The site on this target, a HypC/HybG/HupF family hydrogenase formation chaperone from Pseudomonadota, posed a mixed chemical problem. One helix carried leucines and a phenylalanine among several glutamates, so a binder had to cover greasy surface right beside negative charge, while also fitting the neighbouring strands and N-terminal loop.

Target sequence: MCLALPAKVVAIDKSTDTATVAVGEVKKDVSLALVDAVKVDDFVLIHVGYALNTIDQEEAEETLRLFAEAGLTDKLGNELTDEMTE

Starting nanobody: DVQLVESGGGSVQAGGSLRLSCAASGRTSSIFYVAWFRQAPGKEREFVVAIFLKNGIPSYADSVKGRFTISVDNAKDTVYLQMNSLKPEDTAVYYCAAVRSNGDYYSEGHYWGLGTQVTVSS

Computed backbone of the complex, before any changes:
Amino acid sequence: MCLALPAKVVAIDKSTDTATVAVGEVKKDVSLALVDAVKVDDFVLIHVGYALNTIDQEEAEETLRLFAEAGLTDKLGNELTDEMTE
Amino acid sequence: DVQLVESGGGSVQAGGSLRLSCAASGRTSSIFYVAWFRQAPGKEREFVVAIFLKNGIPSYADSVKGRFTISVDNAKDTVYLQMNSLKPEDTAVYYCAAVRSNGDYYSEGHYWGLGTQVTVSS
């Protein structure tokens, strides 16, 4: 089961059309096949190994603040790892 | 600002169904993300489901996938959670939460409802 999470793009590999994204210290590679014009430092929603769309930095940060307030910050790291390994 | 009111909770037997509603009022036009959480007595709060309103893509926790369905009625500013095949483990207070995009200098960034009780008897 996958949780769509906001993550920050930290690197792009144009030859494979992939990005390395981060939530906190957890990093994973995702496909950019479903999005256009993604750049380093952009925020994206990730789901099942893909970036689905870009999202504003403030929107991403506020969504992550909601999860932190709910007490789920450590679980976000685990969910990100699980989403990308499936 | 924004108020979220959950409804539709109650008691059902295992295998039954309930439909929760999260009605938003106030300055709702910039809400872009709605989520349901739940908390059973003595347990940590648990993520249930979220939906990004711009594209309608839902994300479900593993424990509810295939049994719960989220949907949106934009005309009523209401998000629904259809809960089927309920189990005693689904017993909790269910909370709706919403996240706003930046566009209102004086508004909070996210909001919580007060919760609605769901009780599933074996």

Every structure and binding verdict here came from computation rather than experiment. Numbering is sequential along each chain, without an antibody scheme, and all edits were to the binder.

At the start, binder framework residues Phe37, Phe47 and Trp112 together covered target Leu66, Phe67, Ala70 and Leu72. CDR1 and CDR3 lay against the same helix, and CDR2 met the strands and N-terminal loop. Each mutant was made from the running best, initially this design.

Phe52Met vs. the running best was a predicted tie. In CDR2, Phe52 had rested on target Leu45, and the flexible methionine also reached target Asn53 and Ile55. Binder Glu44 gained a salt bridge to target Lys75, but these additions brought no net benefit and the edit was dropped.

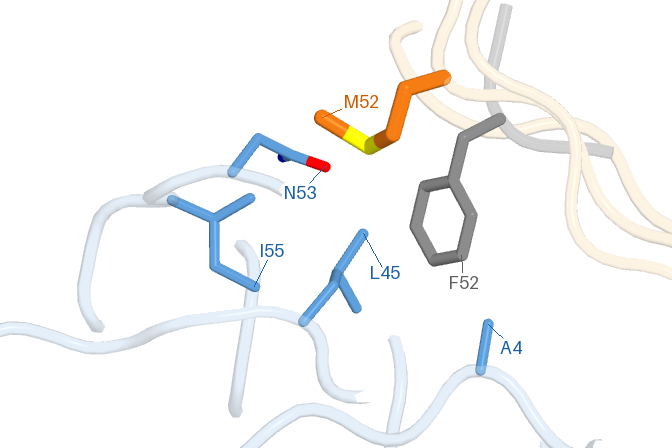
Phe52Met, with the old side chain gray, the new one orange, and target Ala4, Leu45, Asn53 and Ile55 blue. Only one of the repeated predictions is pictured each time, with dashes for its possible hydrogen bonds; the text counts only contacts that most of the models share.

If tested, Phe52Tyr was expected to come out ahead of the running best. Tyrosine kept the ring against target Leu45 and added contact with target Asn53. Methionine had also reached that residue, so the benefit may have come from a polar-tipped ring suiting this partly polar spot. The edit was carried forward.

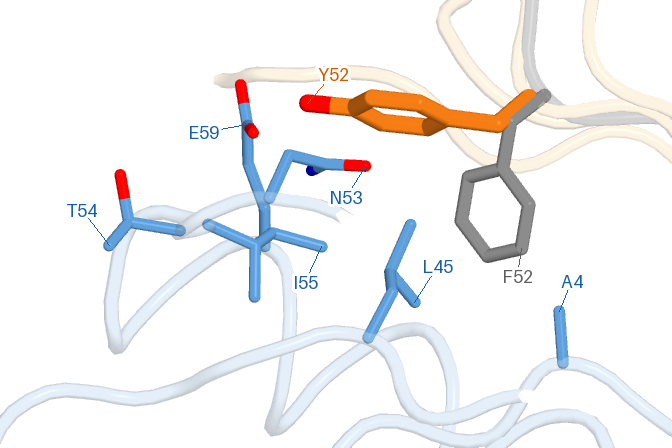
Phe52Tyr among target Ala4, Leu45, Asn53 and Ile55.

Next Phe32Leu was examined, and predicted binding was greatly diminished. In CDR1, Phe32 had lain against target Glu59, whereas the mutant could not be placed reliably. Branched leucine was perhaps a poor substitute for a flat ring along the glutamate's carbon chain.

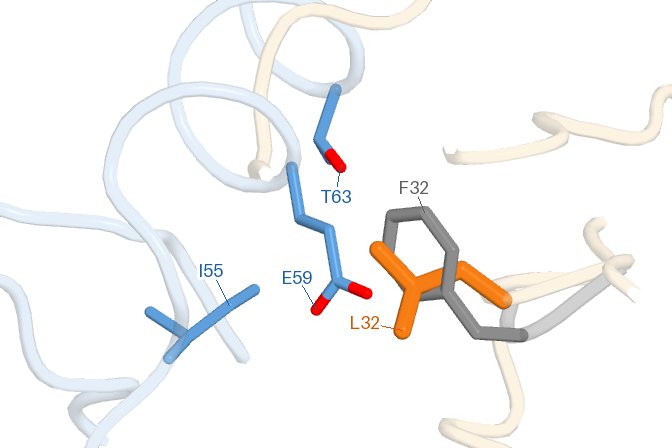
Phe32Leu laid onto the earlier pose, near target Ile55, Glu59 and Thr63.

For Ser59Tyr, the computed binding verdict was neutral. Ser59 in CDR2 had touched target Leu3 and Ala4, hydrogen bonding to the Ala4 backbone and to target His47. Tyrosine instead leaned on target Ala4, His47 and Leu52 and bonded to target Asn53. The trade appeared even, and serine stayed.

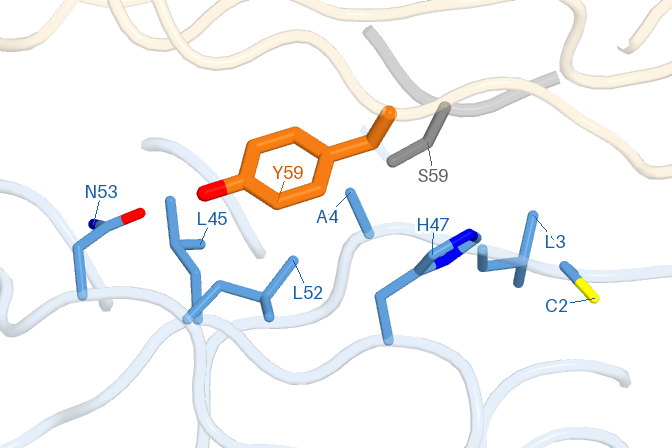
Ser59Tyr with target Leu3, Ala4, His47, Leu52 and Asn53.

Tyr33Trp + Tyr52Phe + Val99Thr + Gly109Pro vs. the running best gave a large predicted advantage to the running best. No dependable complex emerged. Binder Tyr33 had bonded to the target Ala4 backbone and touched the helix, while binder Val99 had covered target Glu62, Thr63 and Leu66. Added bulk, added polarity, a stiffer CDR3 or the reversal at 52 could each have contributed.

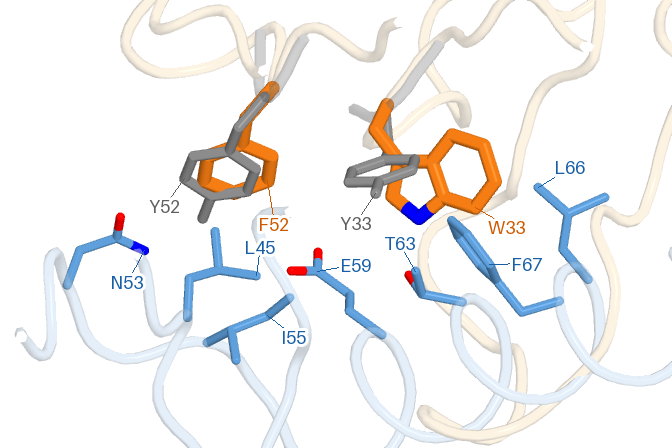
Tyr33Trp + Tyr52Phe laid onto the earlier pose, near target Leu45, Asn53, Thr63 and Phe67.

In a test, Asn102Arg was expected to finish level with the running best. Asn102 in CDR3 had only grazed target Glu58. Arginine formed a salt bridge with target Glu62 but also approached target Arg65, so attraction and repulsion may have cancelled. It was not kept.

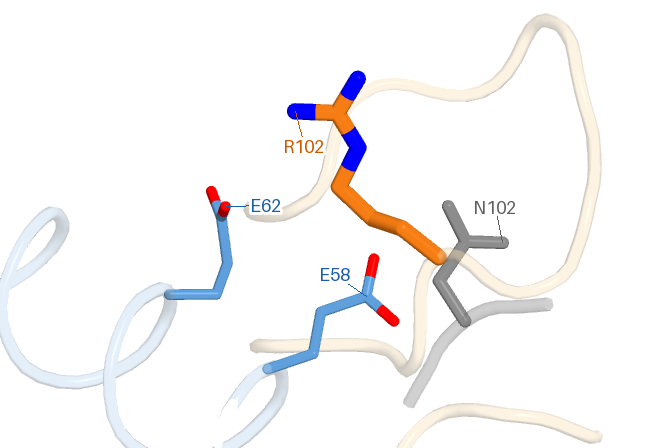
Asn102Arg beside target Glu58 and Glu62.

When Asn55Asp was examined, modelled binding fell sharply. Asn55 in CDR2 had hydrogen bonded to target Asn53, and the mutant found no convincing placement. Aspartate has nearly the same shape, which suggested that negative charge was unwelcome here on an already acidic target.

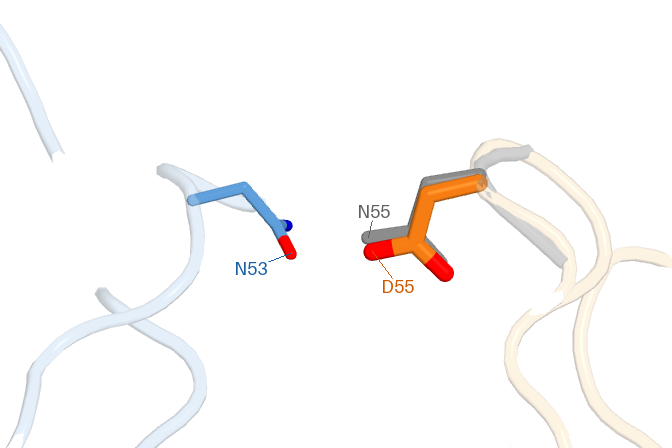
Asn55Asp laid onto the earlier pose, beside target Asn53.

The predicted verdict on Tyr33Leu was neutral. In CDR1, leucine gave up the hydrogen bond to the target Ala4 backbone and only brushed target Thr63, Leu66 and Phe67. Binder Phe37 and Phe47 also lost some helix contacts. In possible compensation, binder Tyr52 took over the backbone bond and Phe47 reached target Leu72. The running best was unchanged.

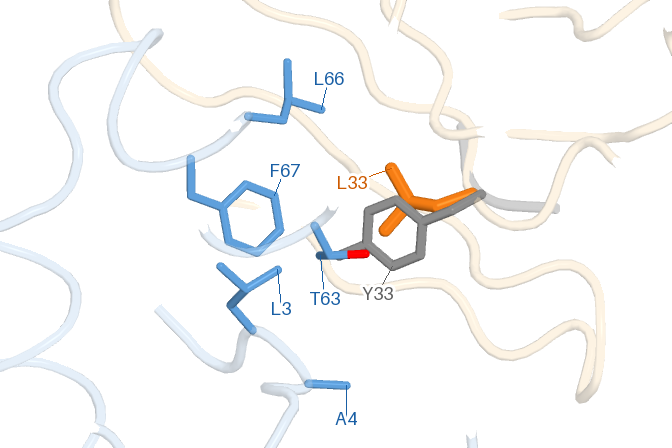
Tyr33Leu with target Ala4, Thr63, Leu66 and Phe67.

Phe32Asn vs. the running best left the computed advantage with the running best. Asparagine stayed against target Glu59 and added a hydrogen bond to it, but binder Ser101 lost its own bond to that glutamate. A relocated hydrogen bond apparently did not repay the loss of the ring.

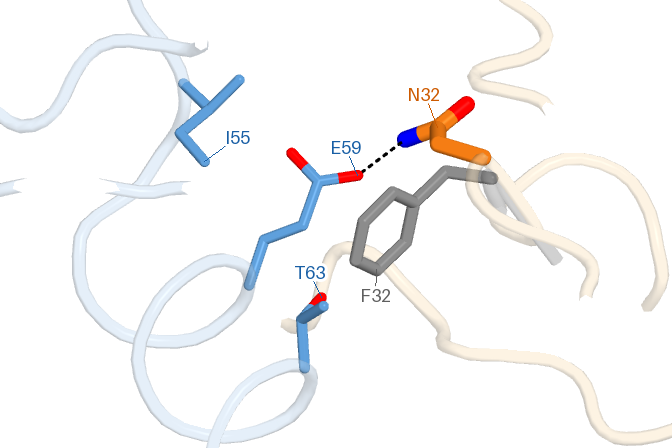
Phe32Asn near target Ile55, Glu59 and Thr63.

If tested, Phe32His was expected to fall behind the running best. Its pose was too uncertain to show whether contact with target Glu59 survived. A smaller, more polar ring seemed unable to replace phenylalanine.

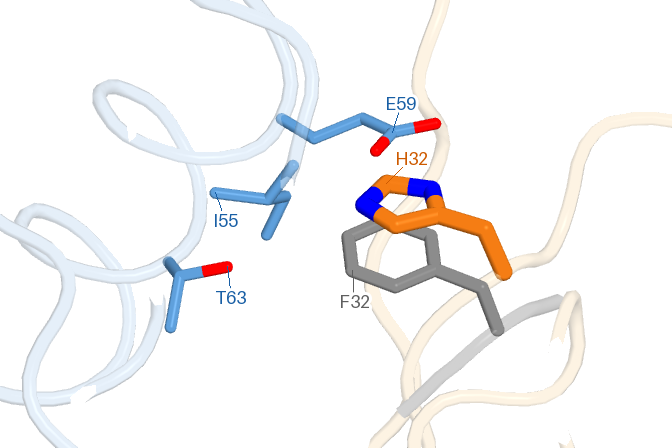
Phe32His near target Ile55, Glu59 and Thr63.

Phe32His + Tyr52Pro + Ser59Met + His110Tyr was examined next, and predicted binding was much diminished. His110 in CDR3 had hydrogen bonded to target Glu62 and Glu69. The mutant replaced it, removed the ring at 52 and the hydroxyl at 59, and repeated an unfavorable edit at 32. With no trustworthy pose, the blame could not be divided.

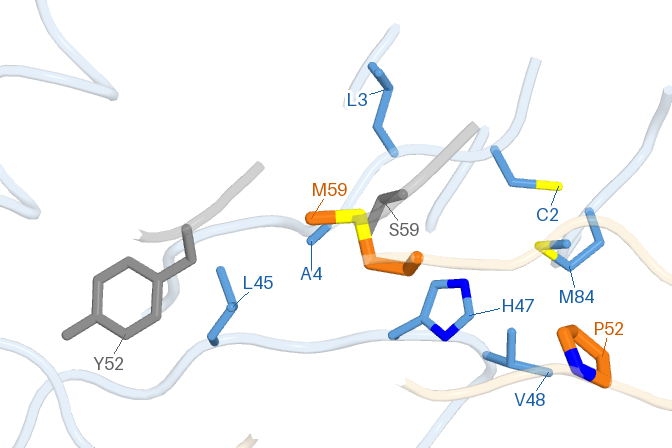
Ser59Met + Tyr52Pro with target Cys2, Leu3, Ala4, Leu45 and His47.

For Asn55Val, the computed binding verdict was favorable. Valine exchanged the hydrogen bond to target Asn53 for nonpolar contact with target Leu45. Binder Tyr33 also reached target Leu66, and binder Phe47 moved from target Leu3 to Ala4. Together with the aspartate result, this suggested that a small hydrophobic group suited the position. Val55 was carried forward alongside Tyr52.

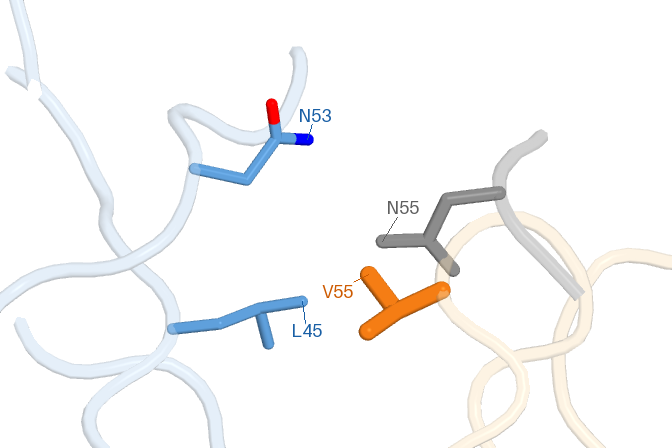
Asn55Val beside target Leu45 and Asn53.

Ser101Pro vs. the running best went, in the prediction, to the running best. In CDR3, proline lay against target Glu58 and Glu59 but could not donate serine's hydrogen bond to Glu59. Binder Tyr33 also lost its bond to the target Ala4 backbone, and these losses may have outweighed the new packing.

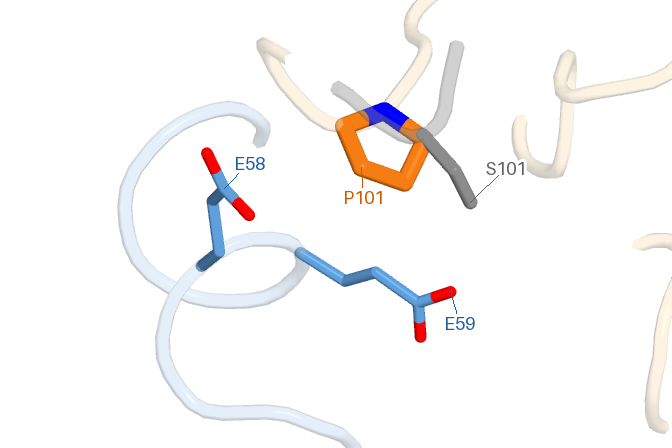
Ser101Pro beside target Glu58 and Glu59.

Put to a test, Phe32Gly + Tyr33Asn + Ser59Arg + Gly109Ala was expected to trail far behind the running best. The edits removed both CDR1 rings from target Glu59, Thr63, Leu66 and Phe67, and put a long cation where serine had fitted against target Leu3 and Ala4. Either change could have hurt, but no credible structure was available to show how.

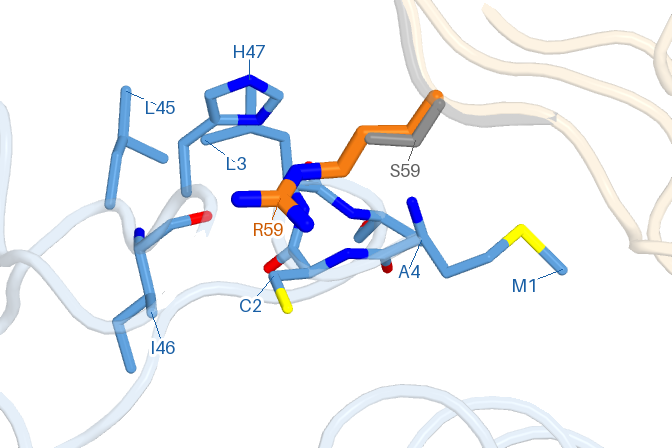
Ser59Arg laid onto the earlier pose, near target Cys2, Leu3, Ala4 and His47.

Then Tyr33Leu + Pro58Ile + Ser101Pro + His110Arg was examined, and predicted binding was enhanced. The pose shifted. Where histidine had made hydrogen bonds, Arg110 formed salt bridges with target Glu62 and Glu69 and lay along target Leu66, despite the nearby target Arg65. Binder Leu33 touched target Phe67, Pro101 met target Glu58 and Glu59, and Ile58, like the proline before it, made no lasting contact. Binder Phe32 also gained target Ile55.

The salt bridges were a plausible explanation, since Tyr33Leu alone had tied and Ser101Pro alone had lost, but no mutant isolated the arginine. All four edits were carried forward.

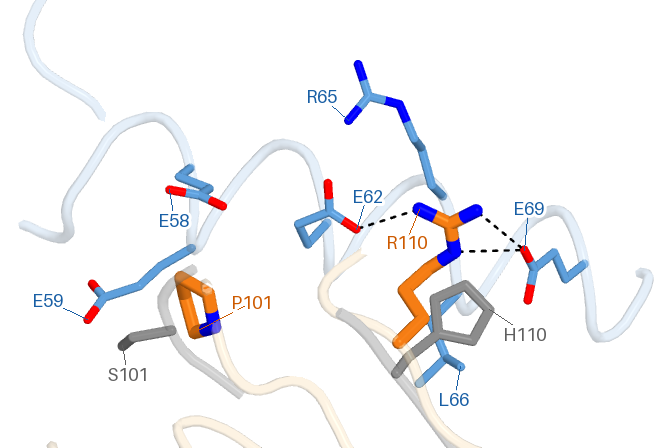
His110Arg + Ser101Pro along target Glu58, Glu59, Glu62, Arg65, Leu66 and Glu69.

For Phe32Gln + Tyr52Leu + Gly109Ser + Arg110Ala, the modelled verdict was strongly unfavorable. Alanine could not keep the salt bridges, and the rings covering target Ile55, Glu59 and Leu45 were gone, as was the Tyr52 bond to the target Ala4 backbone. The mutant had no reliable pose, and no single loss could be held responsible.

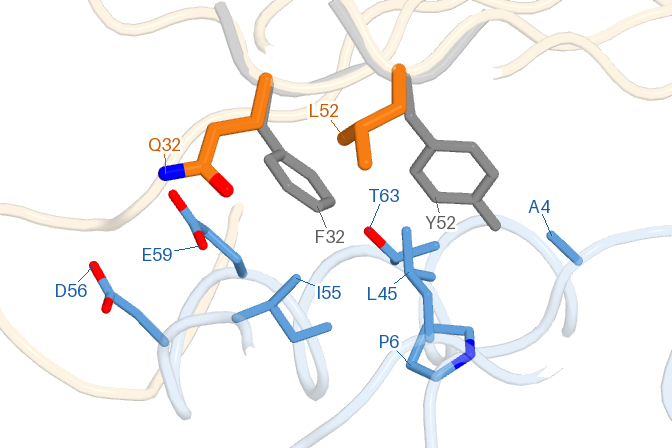
Tyr52Leu + Phe32Gln laid onto the earlier pose, near target Ala4, Leu45, Ile55 and Glu59.

Tyr52Leu + Lys54Arg + Val55His + Pro101Asn vs. the running best showed a wide predicted advantage for the running best. Binder Lys54 had paired with target Asp56 and Glu59, and Val55 had rested on target Asn53. Although arginine preserved the charge, the reshaped CDR2 may have fitted poorly. The complex was too uncertain to separate this from the CDR3 edit.

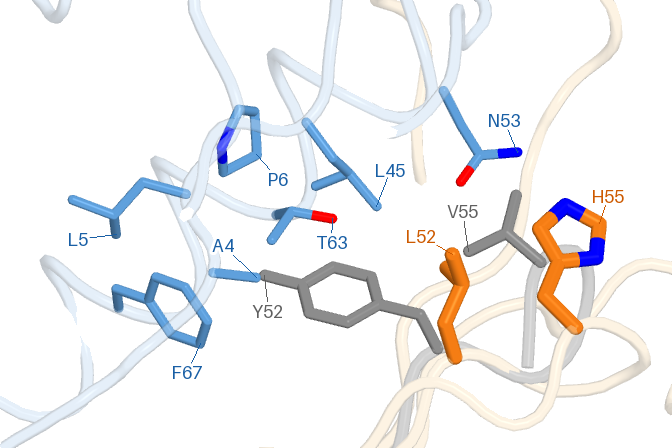
Tyr52Leu + Val55His laid onto the earlier pose, near target Ala4, Leu45, Asn53 and Thr63.

If tested, Phe32Tyr was expected to come out behind the running best. Tyrosine kept target Glu59 but lost target Ile55, and binder Leu33 came away from target Phe67. The added hydroxyl probably disturbed the seating of CDR1.

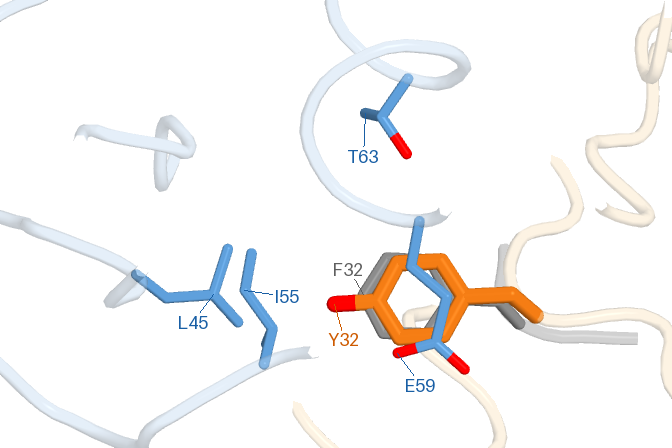
Phe32Tyr with target Leu45, Ile55, Glu59 and Thr63.

The best design overall carried Tyr33Leu + Phe52Tyr + Asn55Val + Pro58Ile + Ser101Pro + His110Arg. It was predicted to bind far better than the start, with moderate confidence in its interface.

Final sequence: DVQLVESGGGSVQAGGSLRLSCAASGRTSSIFLVAWFRQAPGKEREFVVAIYLKVGIISYADSVKGRFTISVDNAKDTVYLQMNSLKPEDTAVYYCAAVRPNGDYYSEGRYWGLGTQVTVSS

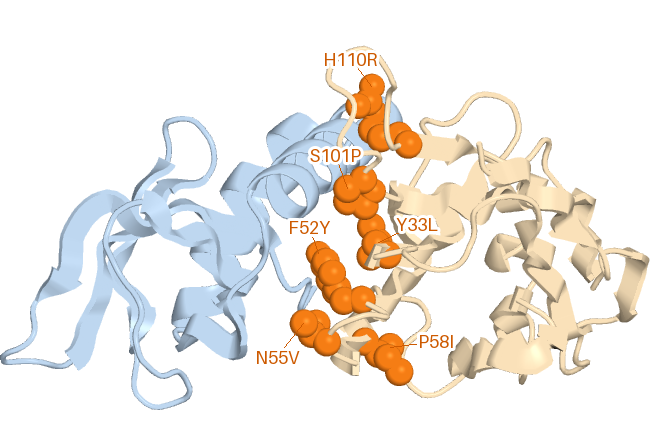
The final complex, with the target pale blue, the binder pale orange and side chains that differ from the start as orange spheres.

The predictions favored a binder that covered the target's hydrophobic helix face and N-terminal loop with framework Phe37, Phe47 and Trp112, though these were never varied. The clearest preferences were phenylalanine at binder position 32, tyrosine at 52 and a small hydrophobic valine at 55. Binder Lys54 and Arg110 met the target's acidic side chains, but Arg110 was supported only in combination with Leu33, Ile58 and Pro101. Positions 33, 59 and 102 each tolerated a substitution without gain. The predictions argued against every replacement tried for Phe32, against negative charge at 55, and against combined edits that stripped the ring from position 32 or 52.